# Substitutions in a helical minibinder against the UPF0102 protein F2658_03100

The starting design was a 74-residue helical minibinder, modelled against a helix and the adjoining loop and strand of the UPF0102 protein F2658_03100 from Actinomycetota. Every structure and binding outcome here was computed, and none was measured.

Target sequence: MVTKIELGKNGESLIADYLIKKGYEILARNWRIKGGEIDLIALAPNGVIVFVEVKSRSSQAFGHPLEAITPEKQSRLIRLSLAWLLENKKWNHPYRIDCAAVLMSSPPEIDYRAGVI

Starting binder sequence: MTIIEKLRKAENLASAALVALAAKTGDKELMEKAYEAGKYGTKAINRVRAMYVKRYGPLSEEDKEILRSYLNQQ

Modelled complex:
């Protein structure tokens, strides 16, 4: 049985590969500061920096819709995104926050939502 | 609304950071936009970011310290 930690890492890797195939460059994975973590940070082909929240579910979780990002989580993702931009001297750089849901079925199903926050 | 009231009532730390940054300049219009941006998400926050730099230039080291105090949590 794949652990919850391994399931999360597998989903993040699938989304990273998905983005790479679309021409994105992965800038960071599991970037962490006080108060939170960003799952993936990427550079889009059009030059936009993209912060990605990844949600993974196993097939045994059928019947439970993927939860919407709460207002509290939205606020945290915006804060973390700005913190990364500041630390990396990219304050004025255009950015976007995306959400990716992965159902770890056979084959895996990706639901990628750009600019959702 | 006073600066202190805006900081106290800001809905998130990103909005509070921008209010504090704008407050340094005395720019009441920008402070109000920063406060309101917390209600509307990334696009509104991005507009305030862009307005600050357009009006006052690239972030100074003082500006960065103000932002860090809010974005990295107190």
């Amino acid at each position: 049985m794949v652990t919850k930690i391994e399931l999360g890492k597998n989903g993040e890797s699938l989304i990273a590969d998905y983005l790479i195939k679309k021409g994105y460059e992965i800038l960071a994975r599991n970037w962490r500061i006080k108060g939170g973590e960003i799952d993936l940070i990427a550079l889009a082909p059009n030059g936009v920096i993209v912060f990605v929240e990844v949600k993974s579910r196993s097939s045994q979780a059928f019947g439970h819709p993927l939860e919407a990002i709460t207002p509290e989580k939205q606020s945290r993702l915006i804060r973390l995104s700005l913190a990364w931009l500041l630390e990396n001297k990219k304050w004025n750089h255009p950015y976007r926050i995306d959400c990716a849901a992965v159902l770890m079925s056979s084959p895996p199903e990706i639901d990628y939502r750009a600019g959702v926050i | 609304m006073t600066i202190i009231e805006k900081l106290r009532k800001a809905e998130n730390l990103a909005s509070a950071a921008l209010v504090a940054l704008a407050a340094k300049t005395g720019d009441k219009e920008l402070m109000e936009k920063a406060y309101e941006a917390g209600k509307y998400g990334t696009k509104a926050i991005n507009r305030v970011r862009a307005m600050y730099v357009k009006r006052y230039g690239p972030l100074s080291e003082e500006d960065k310290e103000i932002l860090r105090s809010y974005l990295n949590q107190q």

The target's loop residue Trp91 was surrounded by binder Leu18 from helix 2, Arg49 from helix 4, Leu59 from a loop and Leu67 from helix 5. Binder helix 4 also met Tyr95 on the target strand, through Thr42, Asn46 and Arg49. Helix 5 lay against the target helix between Arg79 and Leu86, while binder Asn12, Leu13 and Ala14 touched target Ser75, Arg79 and Ile78, respectively.

Each mutant was compared with its parent, the best design up to that point.

## 1. Leu59 to Val

Changing Leu59 to Val sharply reduced predicted binding. The loop leucine had rested against target Trp91, and the mutant could not be placed reliably on the target. Valine is still hydrophobic but is shorter, so it may have failed to reach the indole ring.

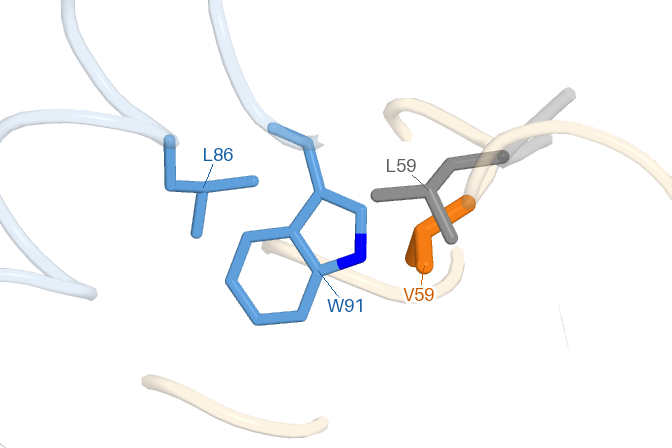
Binder Leu59 (gray) to Val (orange), overlaid on the parent's pose, with target Leu86 and Trp91 in blue. These views use one predicted model apiece and draw its polar contacts as dashes; only those that persist from model to model count as bonds in the text.

## 2. Leu59 to Asp

Leu59 to Asp was strongly disfavored by the calculation, which gave no dependable bound arrangement. A short, charged side chain probably made a poor replacement for leucine against target Trp91, since shielding a carboxylate from water is costly.

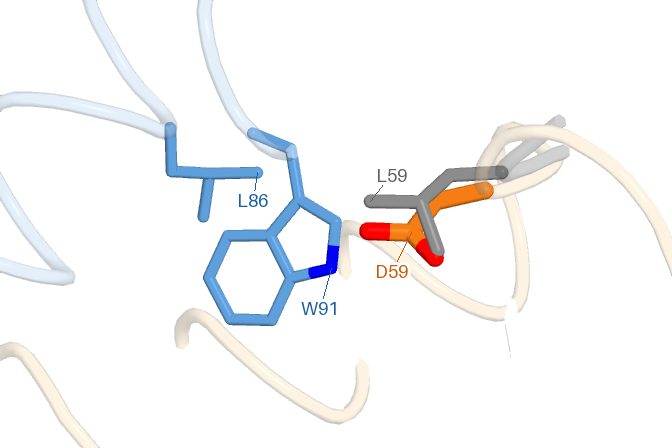
Leu59 to Asp, overlaid on the parent's pose beside target Leu86 and Trp91.

## 3. Leu71 to Met

With Leu71 to Met, predicted affinity was much lower. This helix 5 leucine had touched target Arg79, Leu82, Ala83 and Trp91, and its backbone had hydrogen-bonded to Arg79. The mutant's placement was uncertain. Unbranched, flexible methionine may have filled this site less snugly.

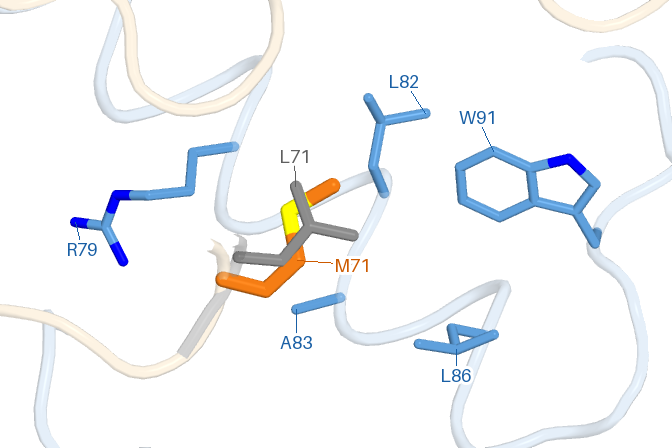
Leu71 to Met among target Arg79, Leu82, Ala83, Leu86 and Trp91.

## 4. Leu13 to Glu

Leu13 to Glu, in helix 2, was predicted to weaken binding. Leucine had lain against target Arg79, where glutamate could in principle form a salt bridge, but no trustworthy complex emerged. The useful contact may have been with the arginine's hydrocarbon stem.

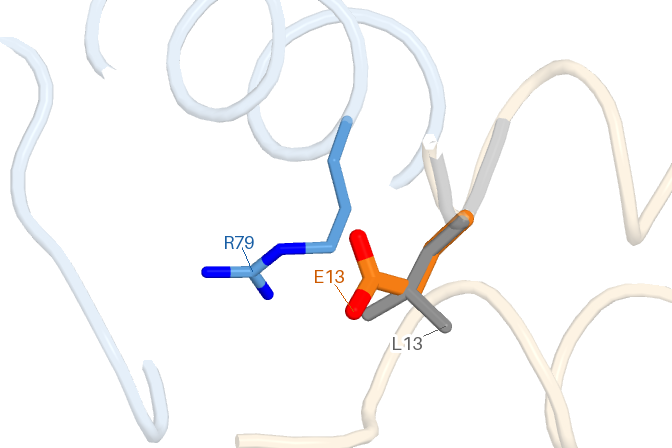
Leu13 to Glu beside target Arg79.

## 5. Leu67 to Phe

Leu67 to Phe was predicted to be very harmful. The parent's leucine sat on helix 5 against target Leu86 and Trp91, whereas the mutant had no well-defined position. A rigid ring was perhaps too bulky for that space.

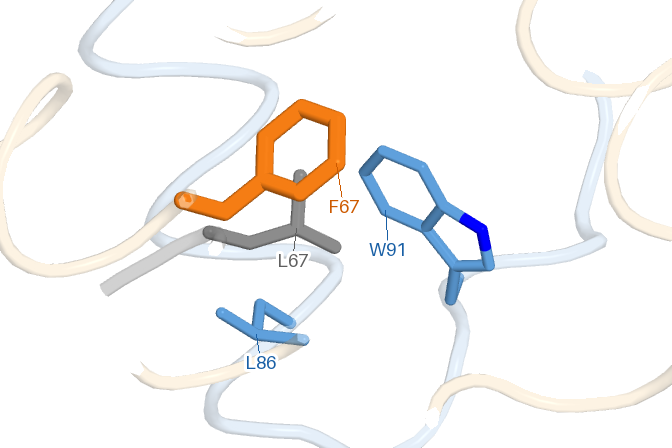
Leu67 to Phe with target Leu86 and Trp91.

## 6. Asn46 to Phe

Predicted binding fell steeply with Asn46 to Phe. From helix 4, asparagine had both touched and hydrogen-bonded to target Tyr95. Phenylalanine adds bulk and lacks the amide, and either could explain why no convincing complex was found.

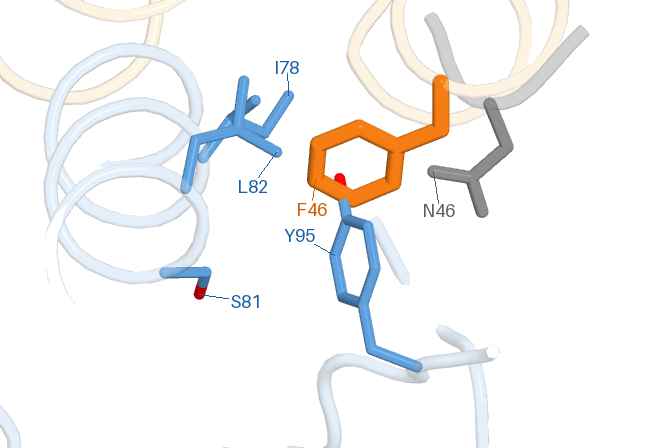
Asn46 to Phe, overlaid on the parent's pose with target Ile78, Ser81, Leu82 and Tyr95.

## 7. Leu18 to Asn

The calculation heavily disfavored Leu18 to Asn. Leucine had been helix 2's contact with target Trp91, and without it the docking was unresolved. A shorter, polar side chain probably left the ring poorly covered.

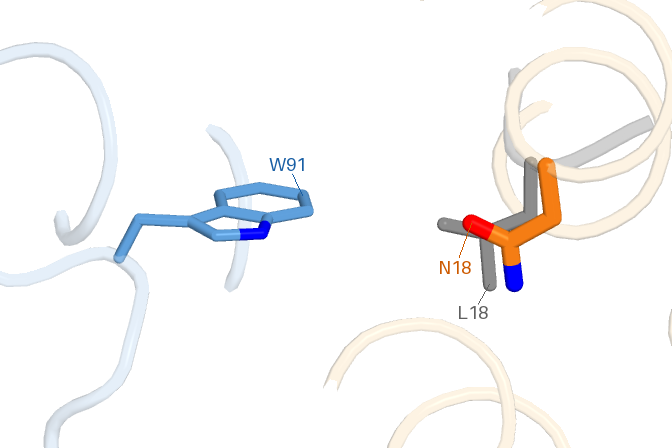
Leu18 to Asn, overlaid on the parent's pose beside target Trp91.

## 8. Arg49 to His

Arg49 to His gave a far lower predicted affinity. Arginine had extended from helix 4 along target Trp91 and Tyr95 and hydrogen-bonded to the Trp91 backbone. The mutant's contacts could not be trusted, but histidine's compact ring seemed unlikely to match that reach.

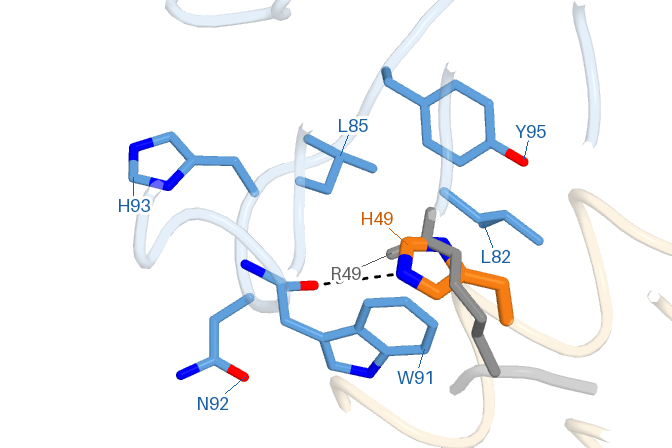
Arg49 to His with target Trp91, Asn92, His93 and Tyr95.

## 9. Asn12 to Lys and Leu59 to Pro

Together, Asn12 to Lys and Leu59 to Pro greatly reduced predicted binding. These loop residues had touched target Ser75 and Trp91, respectively, and the mutant lacked a reliable placement. Proline may have distorted its loop, although its effect could not be separated from the lysine's.

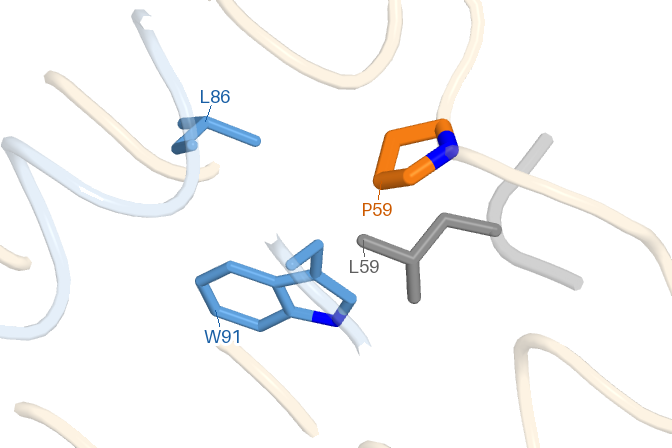
Leu59 to Pro beside target Leu86 and Trp91.

## 10. Leu18 to Ala

Leu18 to Ala was predicted to weaken binding severely, and the bound arrangement was uncertain. Alanine removes most of the side chain that had met target Trp91. Taken with the asparagine mutant, this suggested that the position needed nonpolar bulk, for the contact or for the binder's own packing.

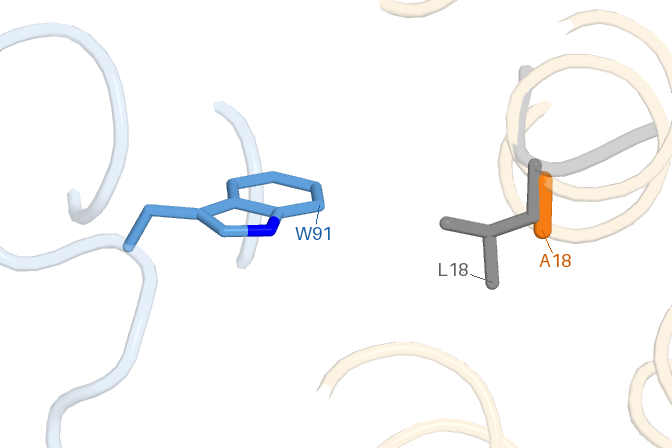
Leu18 to Ala beside target Trp91.

## 11. Leu71 to Ile

Predicted affinity was much lower after changing Leu71 to Ile. No dependable fit replaced leucine's contacts with the target helix and Trp91. Isoleucine has the same volume but branches nearer the backbone, so, as with methionine, shape appeared to matter beyond hydrophobicity.

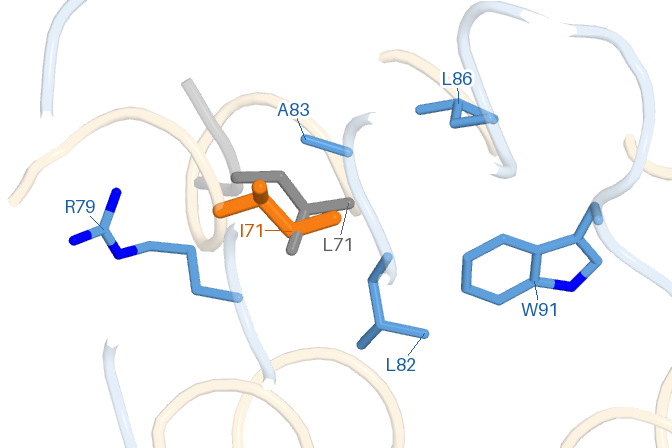
Leu71 to Ile among target Arg79, Leu82, Ala83, Leu86 and Trp91.

## 12. Leu13 to Ile and Leu67 to Lys

The pairing of Leu13 to Ile with Leu67 to Lys was strongly disfavored by the calculation, leaving no clear binding mode. Binder Leu13 had met target Arg79, and Leu67 had met target Leu86 and Trp91. A charge in that hydrophobic patch was a plausible cause, but neither substitution was tested alone.

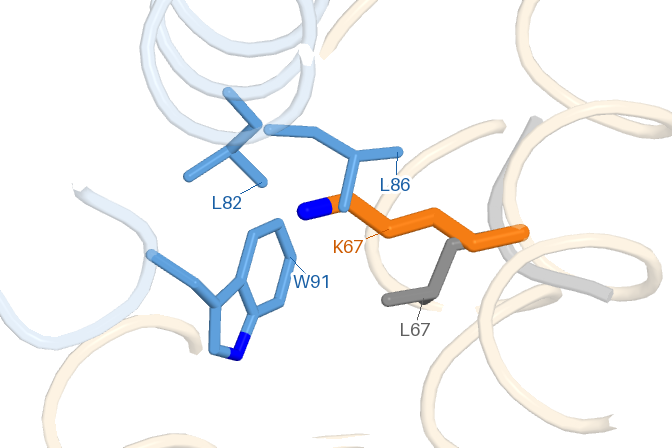
Leu67 to Lys, overlaid on the parent's pose with target Leu82, Leu86 and Trp91.

## 13. Ile3 to Val

Ile3 to Val left predicted binding essentially unchanged. Neither side chain made a persistent target contact from this loop near the binder's N-terminus, so losing a methyl group presumably mattered little. The starting design remained the parent.

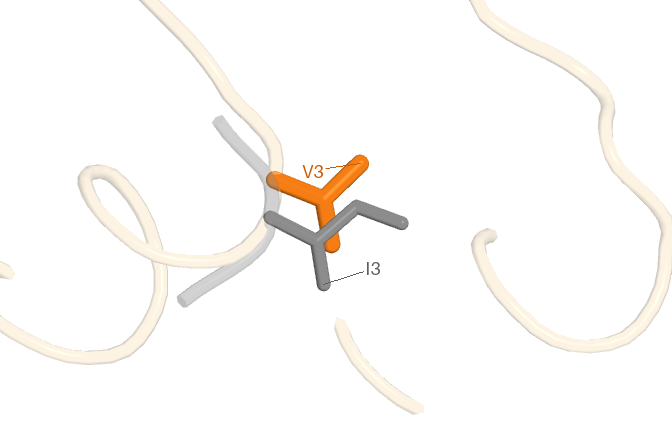
Ile3 to Val, with no target residue near enough to show.

## 14. Leu59 to Trp

Leu59 to Trp was predicted to be highly harmful. Leucine's contact with target Trp91 gave way to an ill-defined complex. Since smaller, charged and now larger replacements had all fared badly, this loop position seemed to depend on leucine's particular size and shape.

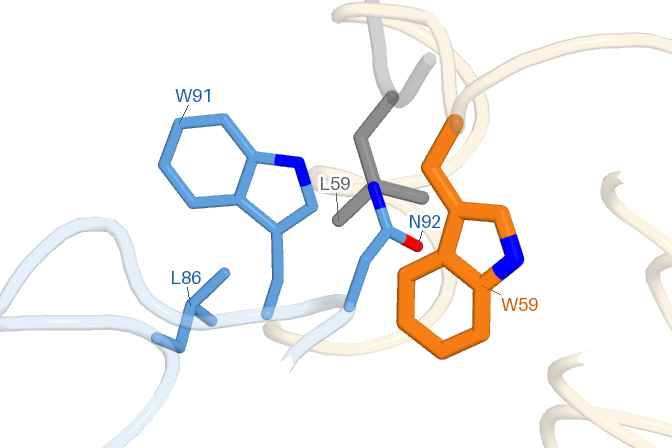
Leu59 to Trp with target Leu86, Trp91 and Asn92.

## 15. Arg49 to Tyr

Predicted binding was greatly reduced by Arg49 to Tyr, and the mutant could not be docked with confidence. Tyrosine can donate a hydrogen bond, but its stiff ring, like histidine's, probably could not follow arginine's path to the backbone of target Trp91.

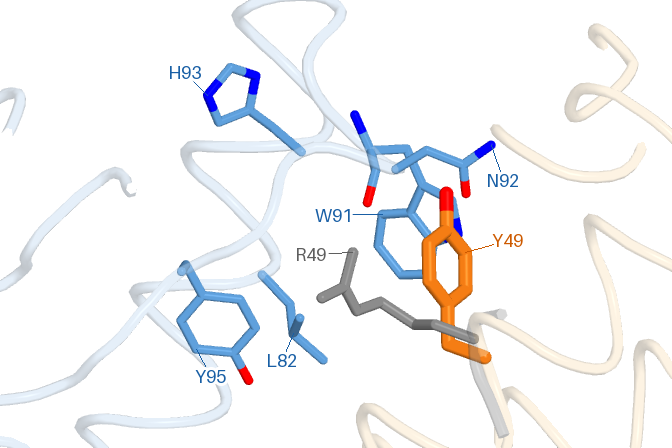
Arg49 to Tyr, overlaid on the parent's pose with target Trp91, Asn92, His93 and Tyr95.

## 16. Arg68 to Ile

Arg68 to Ile improved predicted binding. On helix 5, arginine had only grazed target Leu86, whereas isoleucine packed against it. This likely extended the nonpolar cover that binder Lys64 and Leu67 already gave that leucine. The mutant became the parent.

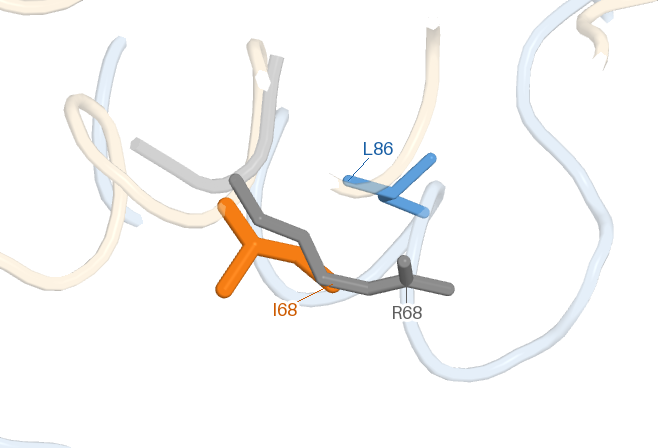
Arg68 to Ile beside target Leu86.

## 17. Arg49 to Lys

With Arg49 to Lys, predicted affinity was much higher. Lysine kept the packing against target Trp91 and the hydrogen bond to its backbone, and it also bonded to the backbone of target His93. It gave up contact with target Tyr95, which binder Ile45 now touched. Binder Asn46 gained a contact with target Pro94, while binder Ala14 lost those with target Ile78 and Arg79.

A slim, flexible chain ending in a compact amine may have suited the loop's carbonyls and let helix 4 settle better. Lys49 was carried forward with Ile68.

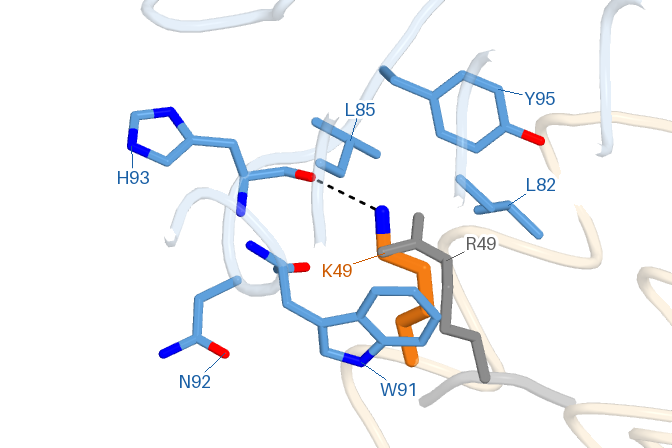
Arg49 to Lys with target Trp91, Asn92, His93 and Tyr95.

## 18. Ile45 to Phe and Lys49 to Arg

Combining Ile45 to Phe with Lys49 to Arg was predicted to weaken binding greatly. On helix 4, isoleucine had touched target Ile78, Leu82 and Tyr95, but phenylalanine kept only Ile78. Arginine lay against target Leu82, Trp91 and Tyr95 and bonded to the Trp91 backbone, but the His93 bond was gone. Binder Asn46 lost target Pro94, and binder Ala14 regained target Ile78.

Undoing the lysine probably accounted for some of the loss, and the phenylalanine's share could not be isolated. Neither substitution was kept.

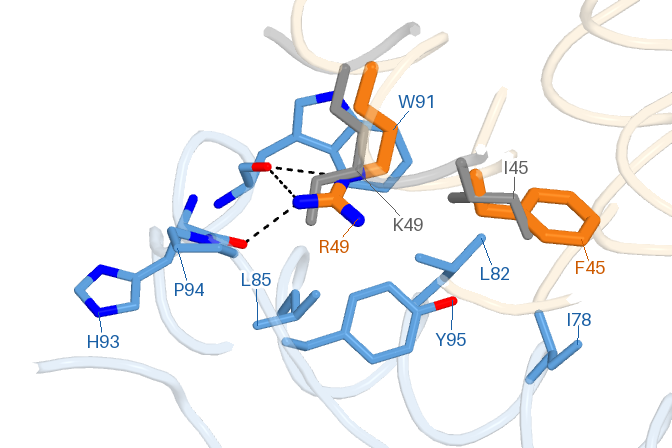
Ile45 to Phe and Lys49 to Arg with target Ile78, Leu82, Trp91, His93, Pro94 and Tyr95.

## 19. Val53 to Leu and Gln74 to Ala

Val53 to Leu with Gln74 to Ala was favored by the calculation. On helix 4, leucine touched target Asn92 as valine had. At the binder's C-terminus, glutamine had only brushed target Lys34 and Gly35, whereas alanine settled against Lys34. Either leucine's longer reach or alanine's smaller size might have helped, and both substitutions were kept.

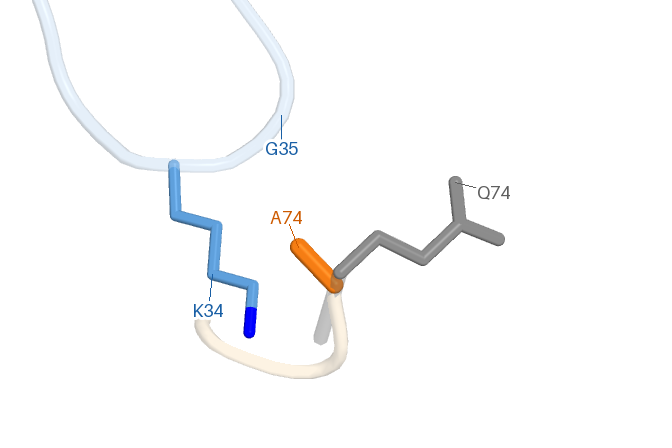
Gln74 to Ala with target Lys34 and Gly35.

## The final design and what the target wants

The best design carried Arg49 to Lys, Val53 to Leu, Arg68 to Ile and Gln74 to Ala. Its predicted binding was much improved over the start, and its interface was modelled with confidence.

Final binder sequence: MTIIEKLRKAENLASAALVALAAKTGDKELMEKAYEAGKYGTKAINRVKAMYLKRYGPLSEEDKEILISYLNQA

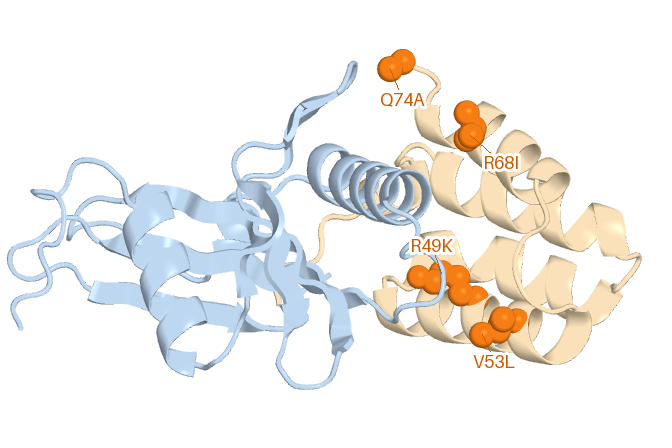
The final complex, with the target pale blue, the binder pale orange and side chains that differ from the start as orange spheres.

The predictions favor closely fitted aliphatic side chains around target Trp91 and along the neighboring target helix. That means leucine at binder positions 18, 59 and 67 against Trp91, at 71 against target Leu82 and Ala83, and at 13 against target Arg79, with isoleucine at 68 covering target Leu86.

On helix 4, they favor Lys49 for hydrogen bonds to the backbone of target Trp91 and His93, and Asn46 for one to the backbone of target Tyr95. Binder Ile45 adds nonpolar packing, and Thr42, which was never varied, bonds to the backbone of target Ile117. At the edges, binder Leu53 and Ala74 are favored as a pair.

The calculations argue against aromatic rings at binder positions 46, 49, 59 and 67, and against shortening the interface leucines or making them polar. Even valine at 59, or methionine or isoleucine at 71, was strongly disfavored, so the shape of a hydrophobic side chain appears to matter as well as its chemistry.